User: What is the target, and where does the nanobody sit on it?

Model: It is a stage 0 sporulation protein A homolog from Bacillota, possibly just one domain. The site includes helical residues 26–35, 124 and 125, plus a loop at 121–122.

User: Here are the sequences, numbered sequentially rather than by an antibody scheme.

Target: MSLVDEQQILQGKHVLLAEDNDLNAEIAIMILEAMGLIVERVEDGIQCVAKMEQMPAKSYDLILMDVQMPHMDGYKATKTIRELSDEGKAHIPIVALTANAFEEDRKMAISKGMNDHIAKPIDVKKVEEVIISVLK

Starting nanobody: DVQLVESGGGLVQPGGSLRLSCAASESISSDDVMAWYRQGPGEQRELVAVILGNGNSAYADSVKGRFTISRDNAKNMVYLLMSNLRPEDTAVYYCNRLLRDPWGQGTQVTVSS

Modelled complex:
Amino acid sequence: MSLVDEQQILQGKHVLLAEDNDLNAEIAIMILEAMGLIVERVEDGIQCVAKMEQMPAKSYDLILMDVQMPHMDGYKATKTIRELSDEGKAHIPIVALTANAFEEDRKMAISKGMNDHIAKPIDVKKVEEVIISVLK
Amino acid sequence: DVQLVESGGGLVQPGGSLRLSCAASESISSDDVMAWYRQGPGEQRELVAVILGNGNSAYADSVKGRFTISRDNAKNMVYLLMSNLRPEDTAVYYCNRLLRDPWGQGTQVTVSS
Repeated sequence: MSLVDEQQILQGKHVLLAEDNDLNAEIAIMILEAMGLIVERVEDGIQCVAKMEQMPAKSYDLILMDVQMPHMDGYKATKTIRELSDEGKAHIPIVALTANAFEEDRKMAISKGMNDHIAKPIDVKKVEEVIISVLK
Repeated sequence: DVQLVESGGGLVQPGGSLRLSCAASESISSDDVMAWYRQGPGEQRELVAVILGNGNSAYADSVKGRFTISRDNAKNMVYLLMSNLRPEDTAVYYCNRLLRDPWGQGTQVTVSS
């Protein structure tokens, strides 16, 4: 599979972005849109869970989930999503947004039911690699 | 170290156009994301436009349809074409490699009747 075919994996995919910081969200949205993704933002884990409960299965292709958010953090939101009775929703790819790029942070995210992690501030090449990987 | 120097600002009437330029002191990698930011009086700096190495771009809602970012890697240049300018576009405009911390001096754009 060529690099061009892998980039086509991103085109038109729907991302639910859970990010409470307006500047971080704005940066992430613009990067993701430039990659060809369609982005909807929620501001915390409660809103993220509510969207997953309300919307039909497969409304989103993946979640980018900030780990530290007020009201409900990303780990608790992930647990709640994984416990949804609709299996199409419960198994959605979830990628953590973390403060650091350490392997321990990736292992923690995976242990909490997430699929991978991306450190903040967002690196375009890393974001592309991770999203393609979890969507394959 | 790459230094980025902004130019092309000025005083313009509402509805006017300006083209901002950003010159890099050395080669910009095709992997670098280039961006324009702006900071208005008393405002926080905001991201205006991004352009990826493949030429794909995205814009803040406030400038969509009016601004166009472009890059010329052979000349180590990034551009921002601004059309149909409004008073709220008044700001110091900065070019940067996305996620880089050092800011240049910027170029002042003033939109005033």

What does L99→N do?

Model: All structures and outcomes here are computed, not measured. The modelled interface improves, making this the current lead. In CDR3, leucine only grazes the target's P121 and I122, whereas asparagine settles against P121, which may explain the gain.

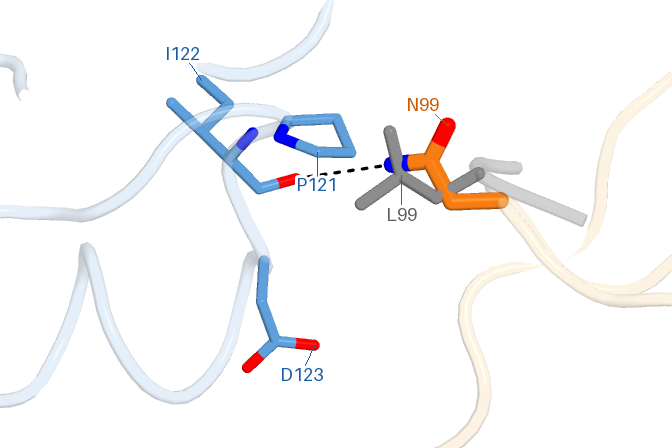
L99→N beside target P121, I122 and D123, with the old side chain gray, the new orange and the target blue. The close-ups each come from a single predicted structure, whose polar contacts are dashed; the discussion ignores those that don't recur across predictions.

User: And L52→T + A58→Y + Y59→H in CDR2?

Model: The design ranks far worse, with no reliable pose. In the lead, L52 meets the target's A34, M35 and V124, A58 meets M30 and A34, and Y59 brushes M30. Lost hydrophobic contact or crowding at 58 could be responsible.

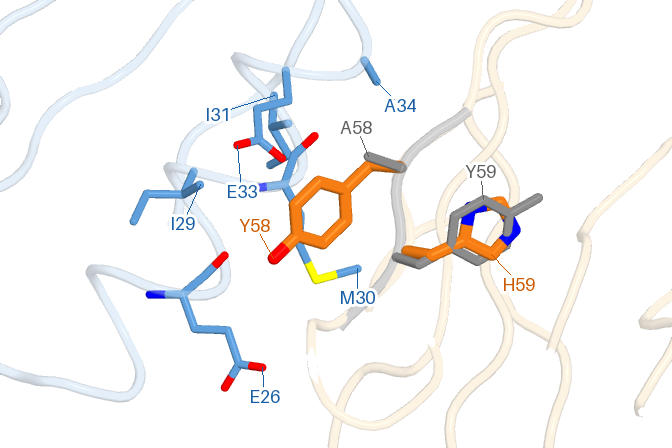
A58→Y + Y59→H overlaid on the earlier pose, near target M30, E33 and A34.

User: What about D31→R + L98→F + N99→W?

Model: Predicted affinity decreases sharply, and the pose becomes uncertain. Arginine in CDR1 may repel the target's K125, while the CDR3 rings add bulk where the lead touches target I31 and P121. No single cause is isolated.

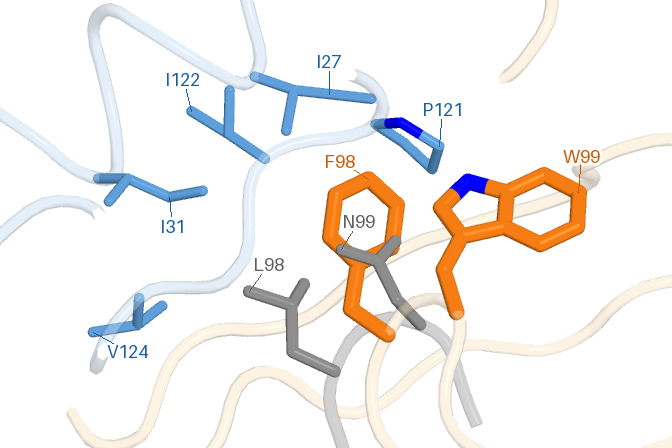
L98→F + N99→W near target I27, I31 and P121.

User: L52→E alone?

Model: A large predicted loss, without a dependable pose. Leucine covers the target's nonpolar A34, M35 and V124, and burying a charge there is probably costly.

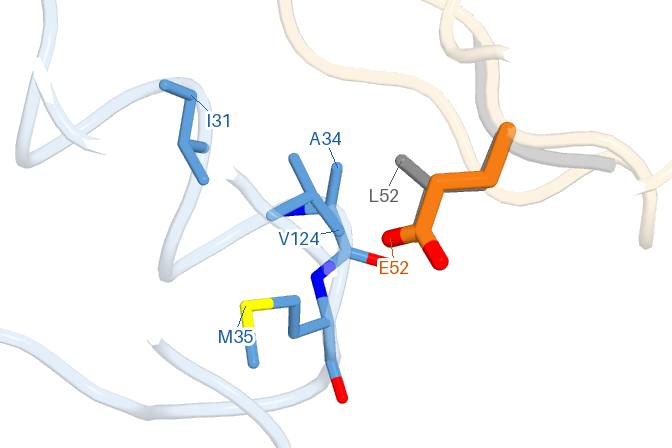
L52→E overlaid on the earlier pose, near target A34, M35 and V124.

User: How does D31→E + N54→Y + L98→M fare?

Model: It ranks much worse. Yet E31 turns a faint contact with target K125 into a salt bridge, Y54 in CDR2 extends a slight touch of Q7 into packing with L3 and Q7, and M98 keeps the contact with I31. These contacts do not explain the loss.

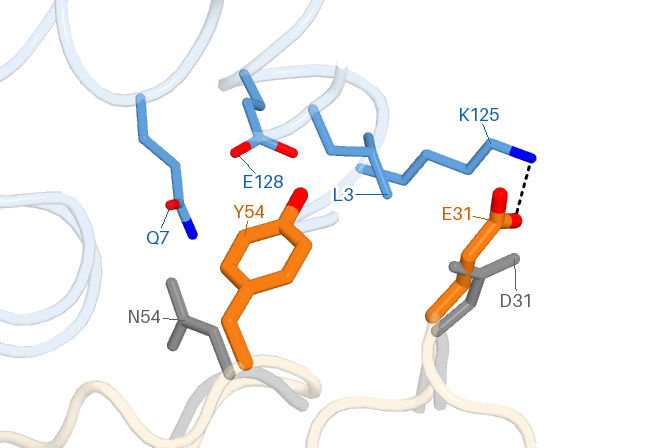
N54→Y + D31→E near target L3, Q7 and K125.

User: S57→A?

Model: The ranking is essentially unchanged, so the lead stays. Both side chains at this CDR2 position only skim target A34, suggesting the hydroxyl contributes little.

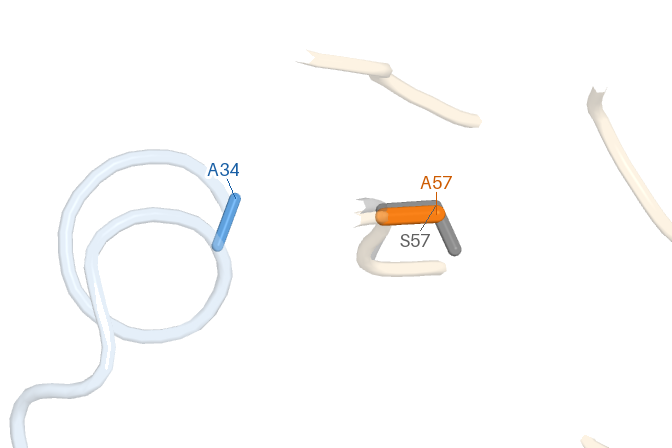
S57→A beside target A34.

User: What happens with N56→V + L98→I?

Model: The modelled interface deteriorates badly, leaving no trustworthy pose. In CDR2, valine lacks the amide with which N56 can hydrogen-bond to the target's A34 backbone. Isoleucine also reshapes the side chain facing target I31, so blame is unresolved.

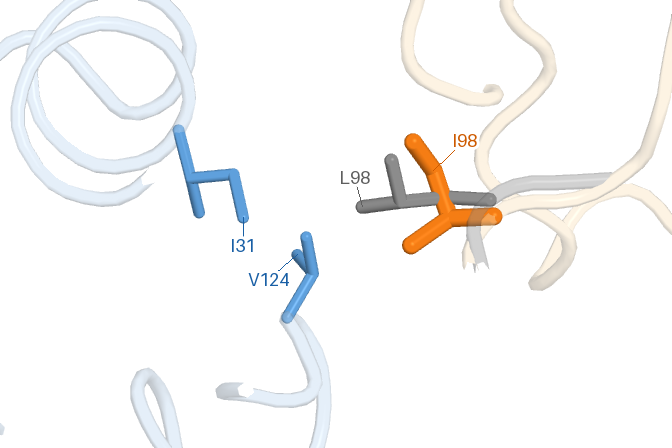
L98→I overlaid on the earlier pose, near target I31 and V124.

User: And N54→D?

Model: Predicted affinity decreases steeply, and the binder's placement is unclear. N54 has only a glancing contact with target Q7, too little to explain this. The added charge may be unwelcome.

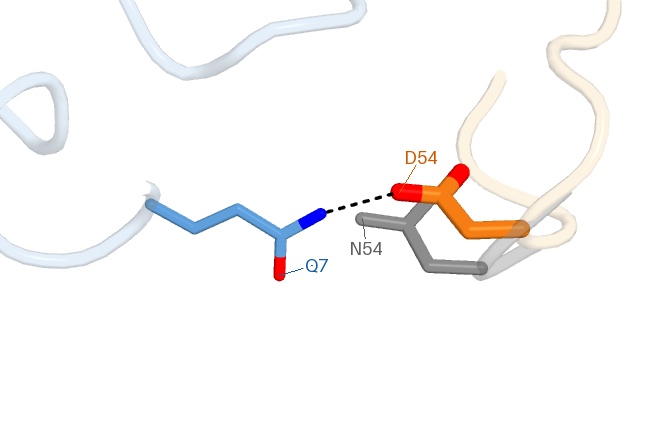
N54→D beside target Q7.

User: V33→Y, in CDR1?

Model: This ranks far below the lead. Tyrosine still rests against target V124, as valine does, so lost contact is not the explanation. Its large ring may fit poorly.

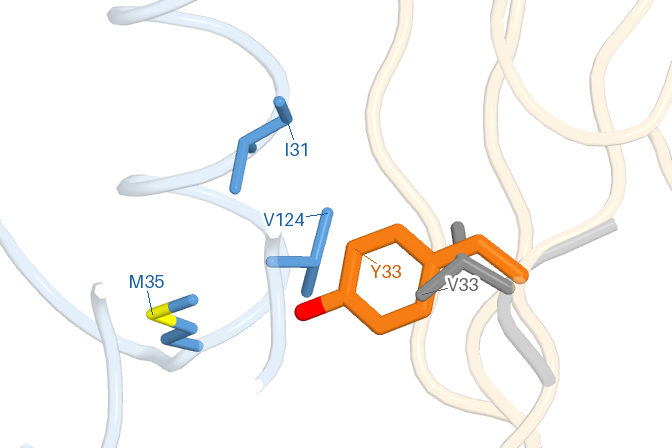
V33→Y near target I31, M35 and V124.

User: What of L52→W + N54→T + N56→L?

Model: The predicted loss is large, and no convincing pose emerges. Tryptophan may overfill leucine's space by target A34, M35 and V124. The other substitutions remove the amides near Q7 and the A34 backbone, confounding that reading.

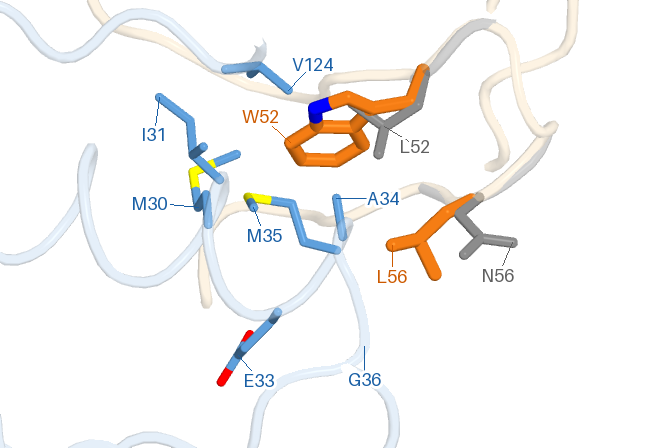
L52→W + N56→L overlaid on the earlier pose, near target A34, M35 and V124.

User: N56→P + N99→I?

Model: It ranks far worse, with an unresolved pose. Proline cannot donate a hydrogen bond to target A34 and may distort CDR2. Isoleucine simultaneously replaces the asparagine lying against target P121.

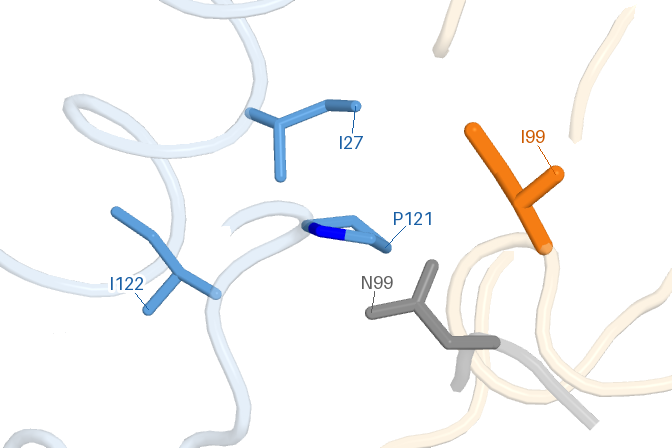
N99→I near target I27, P121 and I122.

User: And L52→F + N56→Q + N99→F?

Model: The modelled interface deteriorates severely, and no pose is credible. Rings replace the residues facing target M35 and P121, while glutamine lengthens the amide that reaches A34. Any of these could spoil the fit.

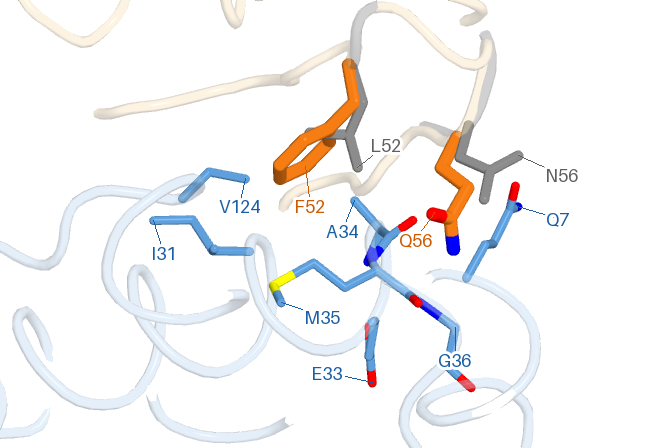
L52→F + N56→Q overlaid on the earlier pose, near target A34, M35 and V124.

User: How about N56→W + N99→Q?

Model: Predicted affinity decreases greatly, and the docking is uncertain. Tryptophan may be too bulky beside the target's A34 backbone, though the longer amide facing P121 could also matter.

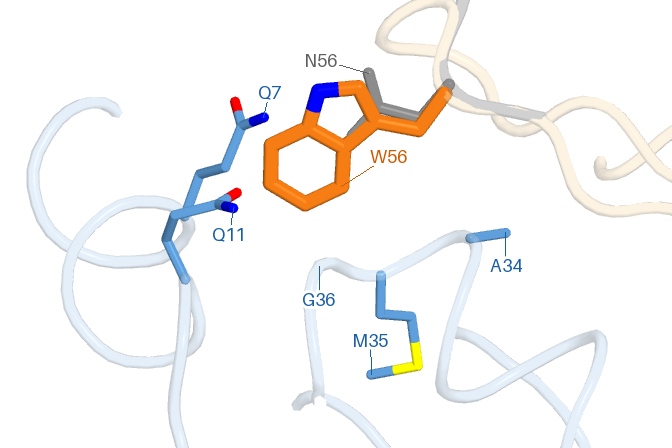
N56→W overlaid on the earlier pose, near target Q7, A34 and M35.

User: V33→I + N56→W?

Model: A heavy predicted loss, again without a settled pose. Isoleucine adds just one carbon beside target V124. Tryptophan in place of the hydrogen-bonding N56 is more suspect, since it appears in both this design and the previous one.

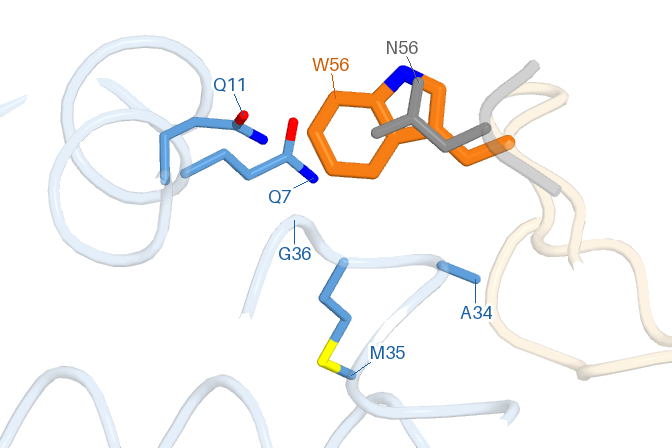
N56→W near target Q7, A34 and M35.

User: What does D31→N + L98→F give?

Model: It ranks about level with the lead and is not kept. F98 broadens contact from target I31 to include I27, I122 and V124, while N31 loses the faint touch with K125. The binder's V50 shifts from target M30 to I31. Gains and losses may cancel.

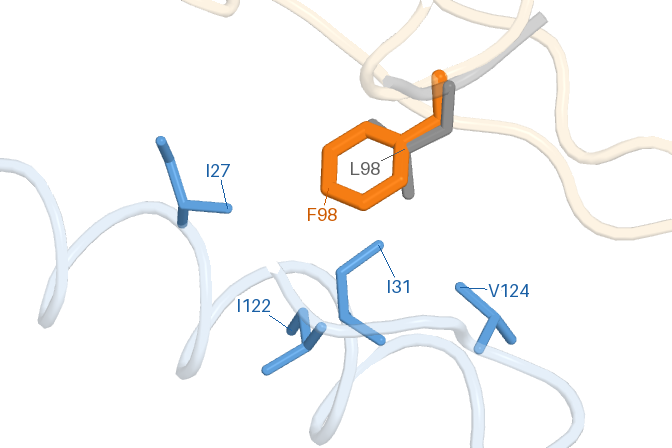
L98→F near target I27, I31, I122 and V124.

User: L98→I + R100→Y, both in CDR3?

Model: Predicted affinity increases, and this becomes the current lead. The contacts do not show why: I98 only brushes target I27 and I31, where leucine lay against I31, and neither residue at 100 steadily touches the target. An effect on loop shape is possible. The result also points toward N56→V as the trouble in the earlier pairing with L98→I.

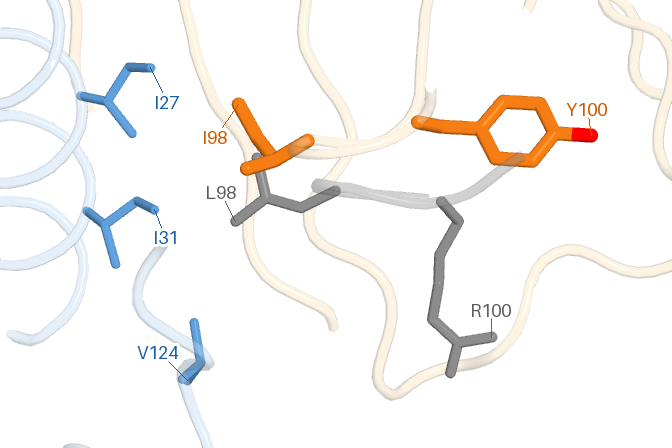
L98→I + R100→Y near target I27, I31 and V124.

User: V33→A + A58→P?

Model: Against the new lead it ranks far worse, with no secure pose. Alanine shortens the side chain reaching target V124, and proline may strain the backbone where A58 meets target M30, E33 and A34.

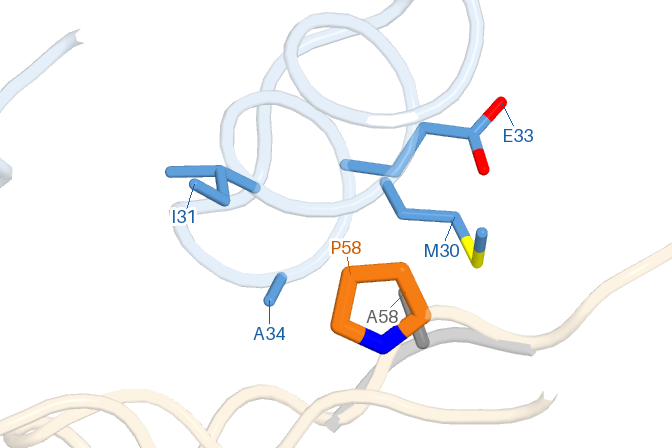
A58→P overlaid on the earlier pose, near target M30, E33 and A34.

User: And V33→I + Y59→L + N99→Y?

Model: The modelled interface improves, and all three substitutions are kept. I33 retains target V124 and adds I31, while Y99 retains P121 and adds I27 and I31. L59, like tyrosine, only skims M30. Wider hydrophobic coverage plausibly helps, though no substitution earns sole credit. An unfavorable approach of the binder's E46 to target E26 disappears, as does N56's hydrogen bond.

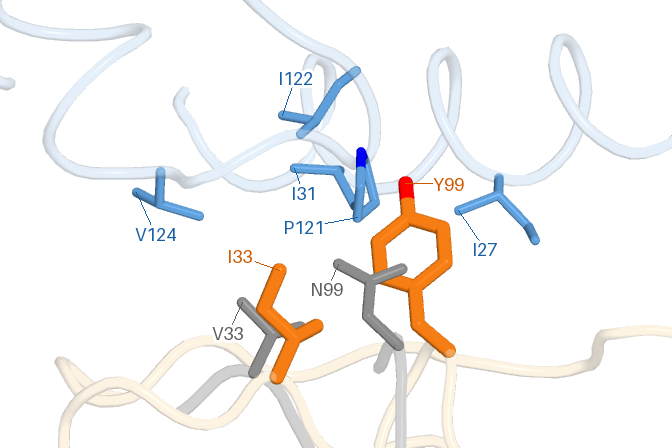
N99→Y + V33→I near target I27, I31, P121 and V124.

User: Which design is best overall?

Model: That last one, carrying V33→I + Y59→L + L98→I + L99→Y + R100→Y relative to the start. It ranks far better than the starting nanobody, although its predicted interface is only moderately confident.

Final sequence: DVQLVESGGGLVQPGGSLRLSCAASESISSDDIMAWYRQGPGEQRELVAVILGNGNSALADSVKGRFTISRDNAKNMVYLLMSNLRPEDTAVYYCNRIYYDPWGQGTQVTVSS

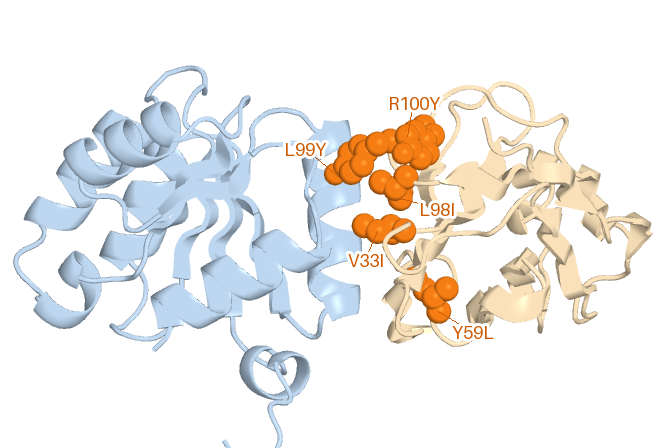
The final complex, with the target pale blue, the binder pale orange and side chains that differ from the start as orange spheres.

User: So what does this target want from a binder?

Model: The predictions favor hydrophobic coverage of the target's I27, M30, I31, A34, M35 and V124. On the binder, framework L47, V50 and small A58 cover M30, and L52 spans A34, M35 and V124. Medium aliphatic side chains suit 33 and 98, though phenylalanine at 98 appears tolerated. Tyrosine at 99 links the target's I27 and I31 to P121, and D31 supplies a salt bridge to K125.

They disfavor negative charge at 52 or 54 and tyrosine at 33, each tested alone. Every design replacing N56 or A58 also ranks far worse, but always with other substitutions, and N56's hydrogen bond is absent from the best design. Keeping both is the cautious choice, and extra contacts alone do not guarantee a predicted gain.